The target is an Asp23/Gls24 family envelope stress response protein from the Terrabacteria group: MVIAPRVLEVITGIAAAKVDGVHSLQNKRVADSWSKTSLNKGVYLETDDEGQVTADIYVYLEYGVNVPAVSMDIQRAVKTAVYNYAEVQVAAVNIHVS

The starting binder is a nanobody, numbered sequentially and not by an antibody scheme: DVQLQESGGGLVQAGGSLRLSCAASGSIDDLLLIGWWRQAPGKEREFVARITAFGRIDLADSVKGRFTISIDSAENTLALQMNRLKPEDTAVYYCFARSFGDYWGQGTQVTVSS

The two are predicted to dock like this:
């Protein structure tokens, strides 16, 4: 593997955190993250068998925000940031809201 | 910060082969991308080859079919295998890495004589 997953996860997290309406990023649920070193990140990037990149972003939103609208803003910001820094197209950005 | 050190440059006759290596101070697996650029006298630095996020290899059209880029993870080095060299390939070859910033090696000279 040639890429720097940690650096890309940091860049992605910063992009998500800057979106209006985002309070903070969070870990995955305990059951899914028992042995993972990335418990505190809230950003997970993976490739499928076809090489397509997907991102899963775990966030707390500010009280009273328009959840669908903020989620779409996060998706756009993440796709833009990953493309600009790593020249990688993200096929799907999944937003997980608490 | 990423420190990069190129080696393997030299003088070779047209049609010959040469292998460049680039040693990185940190794990190459942590980088967003790593690759090779070159600069001939009086010209701008131009892209040669790179390995990007998730392993995609990009090559300049002028070197496709002749150059191969690879990573040796055990040695933490980037390699550029250059075959069927032409005088037009004469340049200083630079290792390049992107992490939180962009980092360049000092360069290694490749000279292809006719």
């Amino acid at each position: 593997m040639v890429i720097a997953p940690r650096v890309l996860e940091v860049i992605t997290g910063i992009a998500a955190a800057k979106v209006d309406g985002v309070h903070s990023l969070q870990n995955k649920r305990v059951a899914d993250s028992w042995s993972k070193t990335s418990l505190n990140k809230g950003v997970y990037l993976e490739t499928d068998d076809e090489g397509q990149v997907t991102a899963d972003i775990y966030v707390y939103l500010e009280y009273g925000v328009n959840v669908p609208a903020v989620s779409m803003d996060i998706q756009r910001a993440v796709k833009t940031a990953v493309y600009n820094y790593a020249e990688v197209q993200v096929a799907a950005v999944n937003i997980h809201v608490s | 910060d990423v420190q990069l050190q190129e080696s393997g440059g030299g003088l070779v006759q047209a049609g010959g082969s040469l292998r460049l290596s680039c040693a990185a101070s940190g794990s190459i697996d942590d980088l967003l991308l790593i690759g090779w650029w070159r600069q001939a006298p009086g010209k701008e630095r131009e892209f040669v080859a790179r390995i990007t996020a998730f392993g995609r290899i990009d090559l300049a059209d002028s070197v496709k079919g002749r150059f191969t880029i690879s990573i040796d993870s055990a040695e933490n080095t980037l390699a550029l295998q250059m075959n069927r060299l032409k005088p037009e390939d004469t340049a200083v070859y630079y290792c390049f890495a992107r992490s939180f910033g962009d980092y360049w090696g000092q360069g290694t000279q490749v000279t292809v004589s006719s």

The site is largely hydrophobic. It spans the target's N-terminal strand, the following helix with Val7, Leu8 and Val10, strand residues Thr47 and Val53, and the stretch from Tyr85 to Val88. The binder's Leu32 (CDR1), Ala53 and Phe54 (CDR2) and Phe100 (CDR3) cover this surface, while its Arg50 forms a salt bridge with target Glu87. All structures and outcomes here are computed predictions, untested by experiment.

The first candidate has aspartate in place of Ala53, and predicted binding is much weaker. Alanine rests against target Ile3 and Val88, whereas the mutant has no reliable placement. Burying a charge among these nonpolar groups is probably costly.

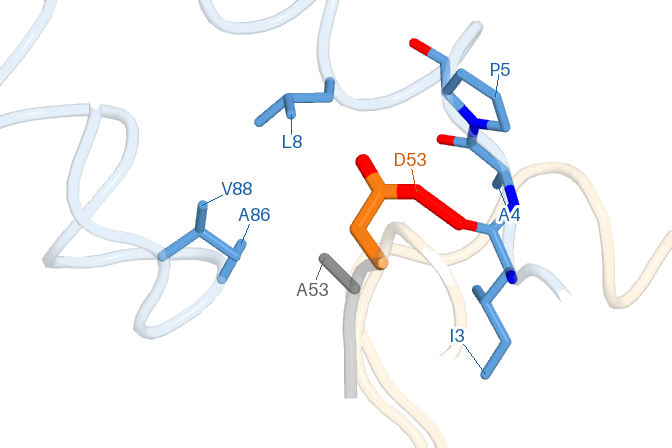
Aspartate (orange) in place of Ala53 (gray), with target residues including Ile3 and Val88 in blue. These views use one predicted model apiece and draw its polar contacts as dashes; the text counts only contacts that most of the models share.

Glutamine in place of Arg98 also makes predicted binding far weaker. Arginine only grazes target Tyr85 and Glu87, yet without it no convincing complex forms. Attraction to the glutamate may matter, but such light contacts do not explain the loss.

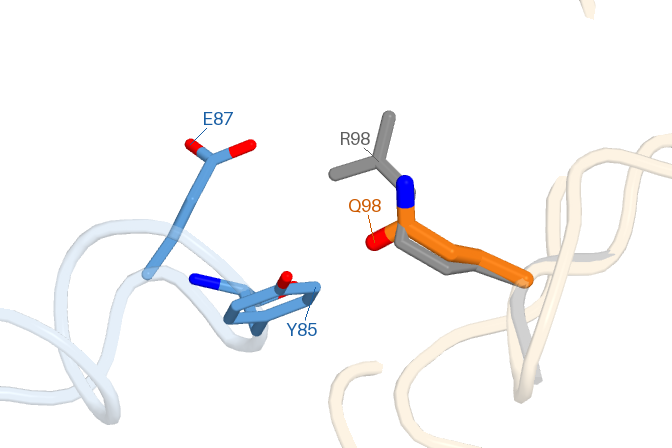
Glutamine in place of Arg98, overlaid on the earlier pose beside target Tyr85 and Glu87.

With phenylalanine in place of Leu31, predicted binding is about the same. A glancing contact with target Ile3 and Ala4 becomes one with Pro5, so the ring finds little to cover. The starting design remains the incumbent, the best so far.

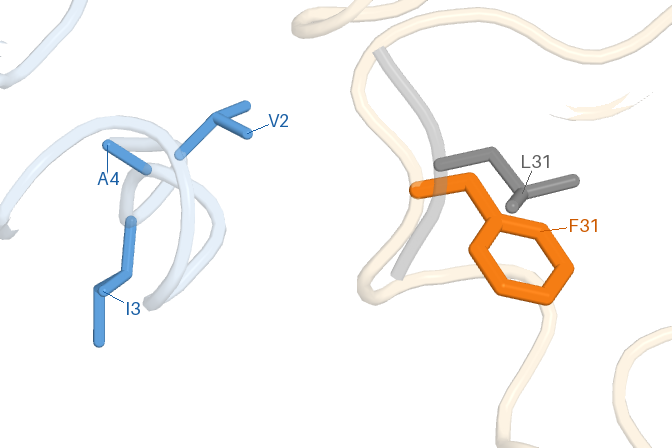
Phenylalanine in place of Leu31, near target Val2, Ile3 and Ala4.

The next candidate combines glutamate in place of Asp29 with valine in place of Leu31, and predicted binding is much weaker. Asp29 shares a backbone hydrogen bond with target Ala4, and Leu31 skims Ile3 and Ala4. The mutant has no settled position, and either mutation could be responsible.

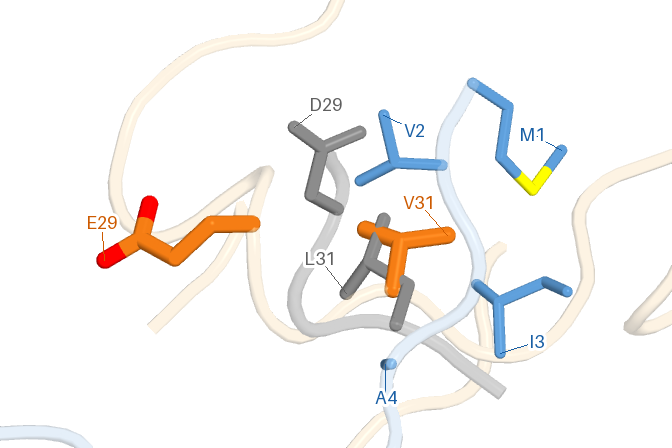
Glutamate in place of Asp29 and valine in place of Leu31, along target Met1 to Ala4.

Predicted binding is far weaker with arginine in place of Leu31 and aspartate in place of Phe54. Leu31 is peripheral, but Phe54 nestles among target Leu8, Thr47, Val53 and Val88. Trading that ring for a charge plausibly explains the uncertain docking, though the arginine may contribute.

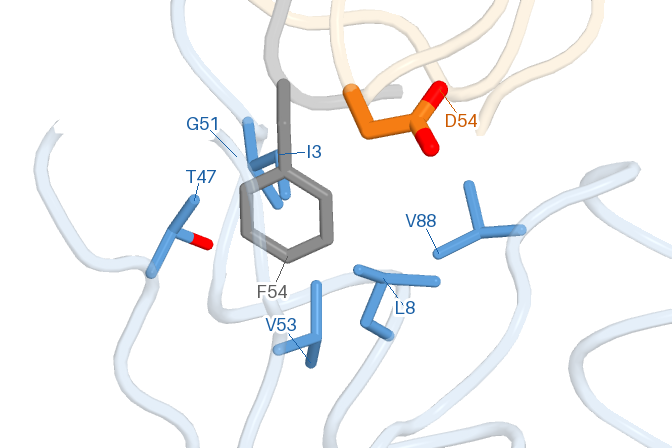
Aspartate in place of Phe54, among target Leu8, Thr47, Val53 and Val88.

Lysine in place of Arg56, together with leucine in place of Ser99, gives much weaker predicted binding. Arg56 donates a hydrogen bond to the backbone of target Glu87, and Ser99 just reaches target Val7. The mutant cannot be placed reliably, and the effects of a shorter cation and added bulk cannot be separated.

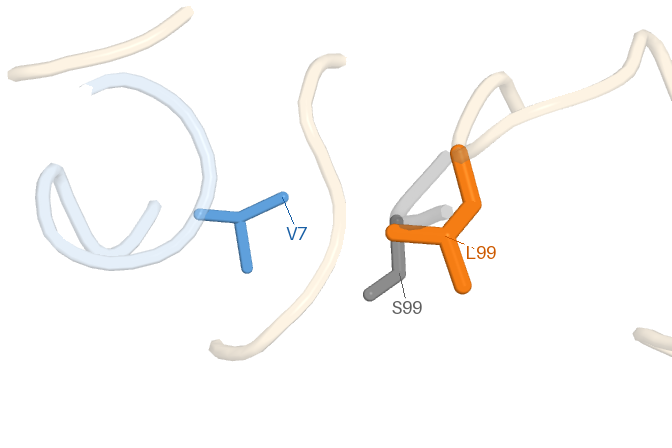
Leucine in place of Ser99, beside target Val7.

With phenylalanine in place of Asp30, predicted binding is again far weaker. Aspartate lies against target Ala4, while the mutant finds no clear fit. This part of CDR1 may prefer an acidic side chain to a large nonpolar ring.

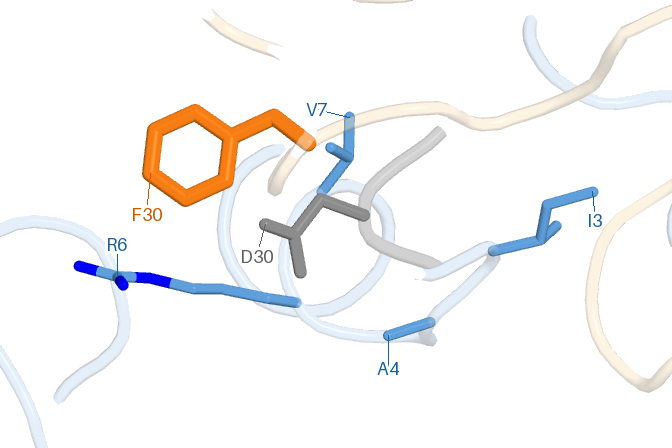
Phenylalanine in place of Asp30, near target Ala4, Arg6 and Val7.

Leucine in place of Thr52 makes predicted binding stronger. This CDR2 position exchanges light contact with target Ile3 and Ala86 for light contact with Ala86 and Glu87, and binder Arg56 loses its hydrogen bond. These contacts do not account for the gain. The candidate becomes the incumbent.

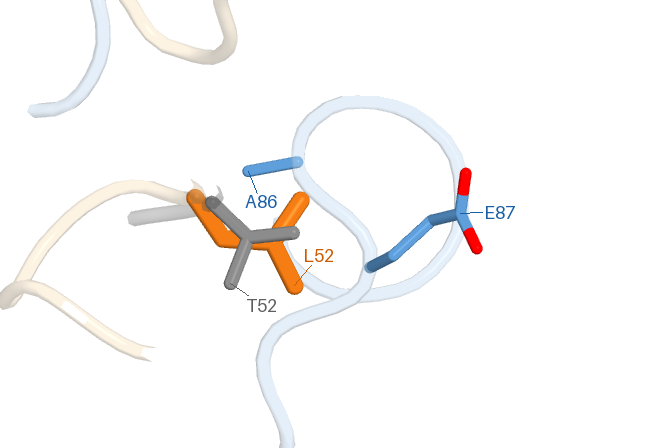
Leucine in place of Thr52, beside target Ala86 and Glu87.

On that background, lysine in place of Phe100 leaves predicted binding much weaker. The ring covers target Val7 and Val10, and its backbone hydrogen-bonds to Tyr85. Lysine yields no dependable complex, probably because a charge suits this greasy helix face poorly.

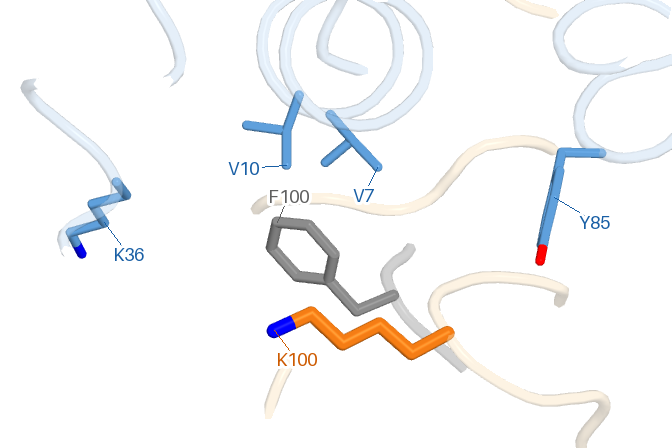
Lysine in place of Phe100, with target Val7, Val10, Lys36 and Tyr85.

Predicted binding is essentially unchanged by tyrosine in place of Asp29. Aspartate now only brushes target Pro5, whereas tyrosine leans on target Met1, and binder Leu32 gains target Ile11. Added contact need not bring added benefit, and the mutation is not kept.

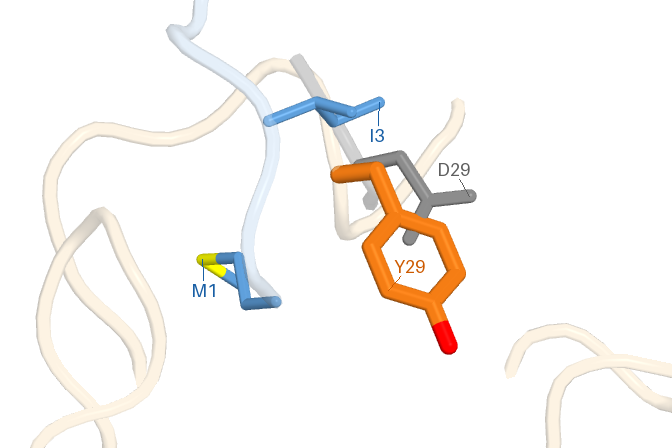
Tyrosine in place of Asp29, near target Met1 and Ile3.

With isoleucine in place of Leu33, predicted binding is stronger. Leucine has no lasting contact with the target, but isoleucine presses against its Glu87. Branching closer to the backbone may fit the glutamate's methylene groups better. Ile33 joins Leu52 in the incumbent.

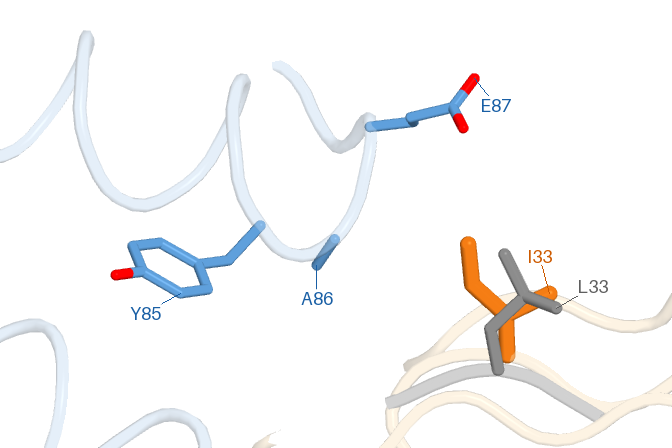
Isoleucine in place of Leu33, beside target Tyr85, Ala86 and Glu87.

Aspartate in place of Ala53 returns on this incumbent, and predicted binding is far weaker. Alanine now sits against target Pro5, and the mutant again lacks a defined position. The neighbor has changed but is still nonpolar, so the same charge penalty likely applies.

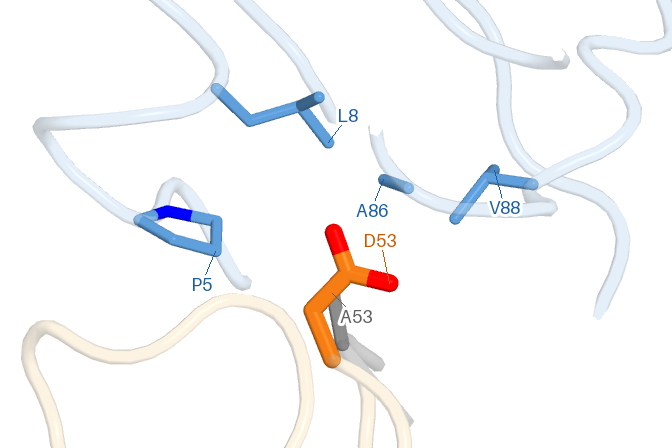
Aspartate in place of Ala53, among target Pro5, Leu8, Ala86 and Val88.

Pairing isoleucine in place of Leu32 with serine in place of Phe54 makes predicted binding much weaker. Leu32 meets target Val7, Leu8, Tyr85 and Ala86, while Phe54 fills a patch including target Leu8, Leu45, Val53 and Val88. No credible complex remains. Either the altered branching or the missing ring could spoil this hydrophobic center.

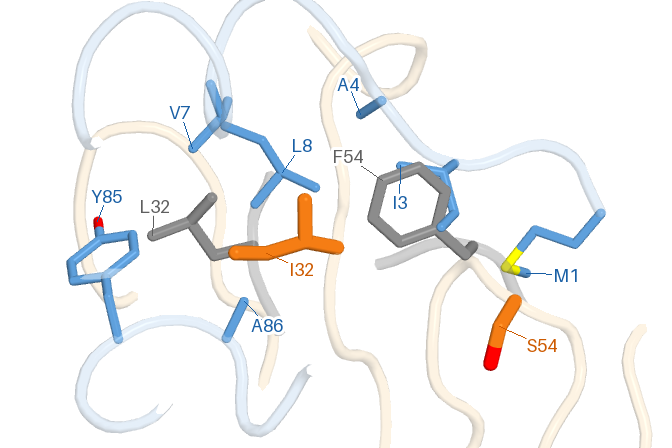
Isoleucine in place of Leu32 and serine in place of Phe54, with target Val7, Leu8, Tyr85 and Ala86.

A candidate with isoleucine in place of Asp29 and tyrosine in place of Leu32 shows far weaker predicted binding. Asp29 hardly meets target Pro5, but Leu32 is tucked between two target helices. Crowding by tyrosine could explain why the mutant fails to settle, although neither mutation is tested alone.

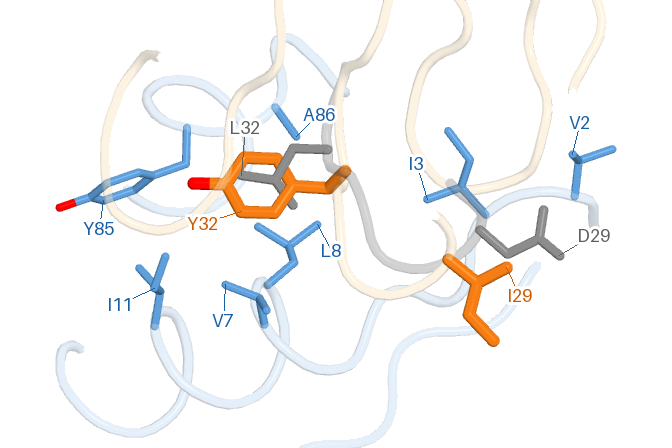
Isoleucine in place of Asp29 and tyrosine in place of Leu32, with target Ile3, Val7, Leu8 and Tyr85.

Glutamate in place of Asp30 leaves predicted binding about level. Aspartate skims target Pro5 and Val7, while the longer glutamate hydrogen-bonds to the backbone of Arg6. Retaining the charge may be why the swap is tolerated. The incumbent stands.

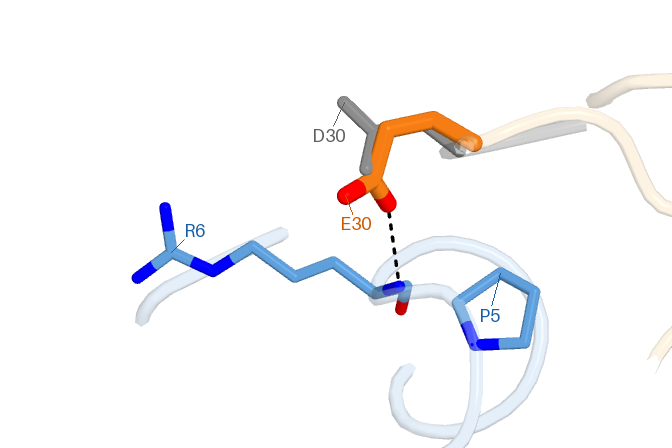
Glutamate in place of Asp30, beside target Pro5 and Arg6.

With proline in place of Phe100, predicted binding hardly changes. The binder shifts, exchanging the ring's contacts with target Val7 and Val10 for proline's with Tyr85. Binder Leu52 gains target Val88, and binder Phe54 loses target Val2. Given the lysine result, nonpolar character may matter more here than aromaticity. Phe100 stays.

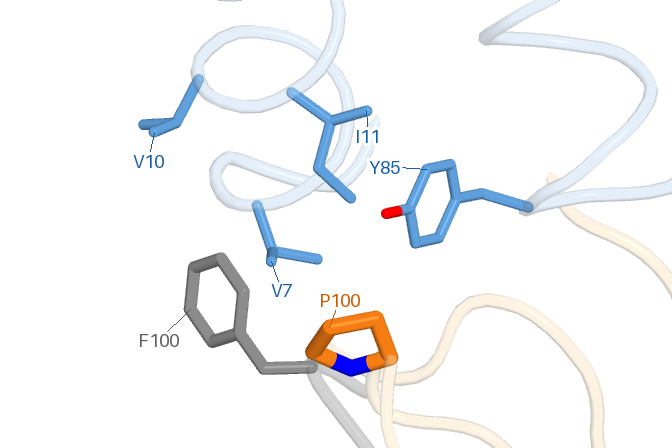
Proline in place of Phe100, with target Val7, Val10, Ile11 and Tyr85.

Tyrosine in place of Ile33 and phenylalanine in place of Arg56 together make predicted binding stronger. Position 33 leaves target Glu87 and only brushes Ile3 and Tyr85. Position 56, previously just touching target Glu87, now lays a ring against Thr47 and Val53, plausibly extending the hydrophobic interface.

The binder also repositions. Its Ile28 meets target Met1 and pairs backbones with target Val2, which binder Asp29 also contacts. Binder Leu32 gives up target Val7 and Ala86, and Arg50 loses its salt bridge. Neither mutation can take sole credit, and both enter the incumbent.

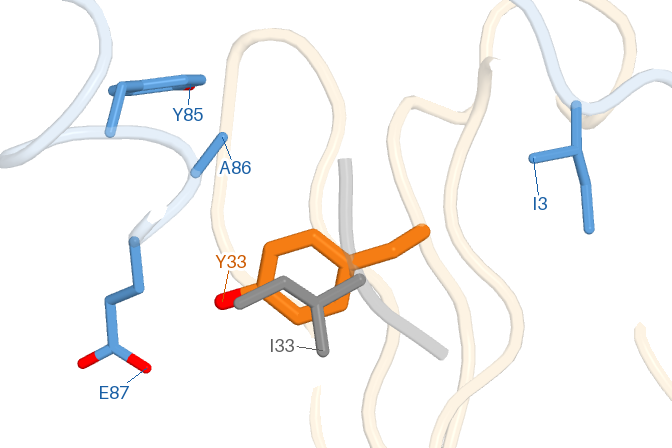
Tyrosine in place of Ile33, with target Ile3, Tyr85, Ala86 and Glu87.

Phenylalanine in place of Leu31 is tried again, and predicted binding is much weaker. Leu31 now lies against target Met1 and makes backbone hydrogen bonds with Val2 and Ala4, whereas phenylalanine merely grazes Pro5. Binder Ile28 and Asp29 lose their hold on that strand too. Binder Leu32 regains target Val7 and Ala86, and Tyr33 hydrogen-bonds to target Glu87, without making up the loss. A once neutral mutation now seems to disrupt strand pairing.

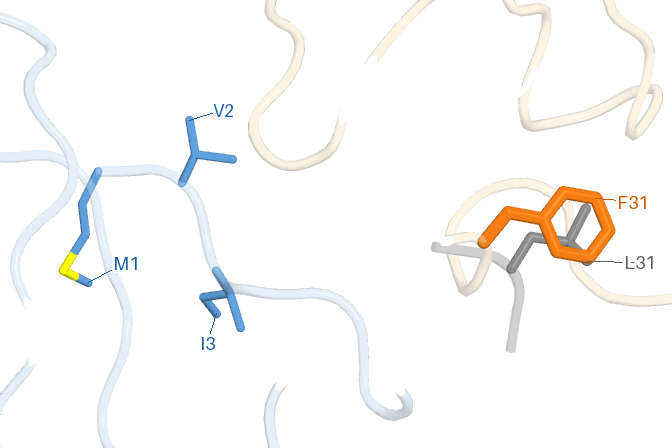
Phenylalanine in place of Leu31, beside target Met1, Val2 and Ile3.

Methionine in place of Arg50 gives far weaker predicted binding. Though no longer in a salt bridge, arginine hydrogen-bonds to the backbone of target Ala86. Methionine's side chain cannot donate that bond, which may be why the complex becomes ill-defined.

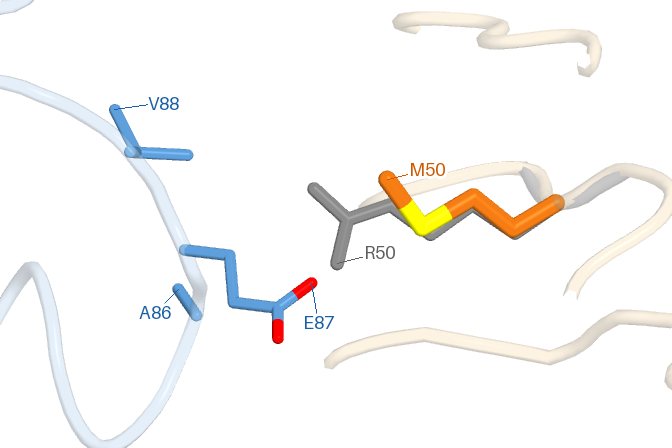
Methionine in place of Arg50, overlaid on the earlier pose near target Ala86, Glu87 and Val88.

The best design carries Leu52, Tyr33 and Phe56, with a confidently modelled interface and much stronger predicted binding than the start: DVQLQESGGGLVQAGGSLRLSCAASGSIDDLLYIGWWRQAPGKEREFVARILAFGFIDLADSVKGRFTISIDSAENTLALQMNRLKPEDTAVYYCFARSFGDYWGQGTQVTVSS

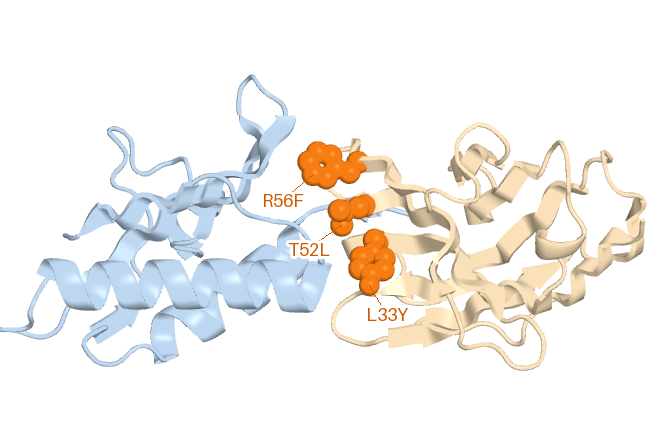
The final complex, with the target pale blue, the binder pale orange and side chains that differ from the start as orange spheres.

The predictions favor a binder whose CDR1 backbone pairs with the target's N-terminal strand, through Ile28 and Leu31, beside a hydrophobic center. That center uses leucine at binder position 32 against target Leu8 and Tyr85, a small alanine at 53 against target Ala4 and Pro5, and aromatic rings at 54 and 56 over target Thr47 and Val53. Binder position 100 appears to need a nonpolar side chain, and leucine is preferred to threonine at 52.

Around the center, the predictions favor arginines at binder positions 50 and 98, which hydrogen-bond to the target backbone at Ala86 and Tyr85, and an acid at 30, which ends up in a salt bridge with target Arg6. They argue against charges at binder positions 53 and 100, a bulky ring at 30, and a ring at 31 once the strands pair. Replacing Leu32 or Phe54 also looks risky, though that evidence comes only from double mutations.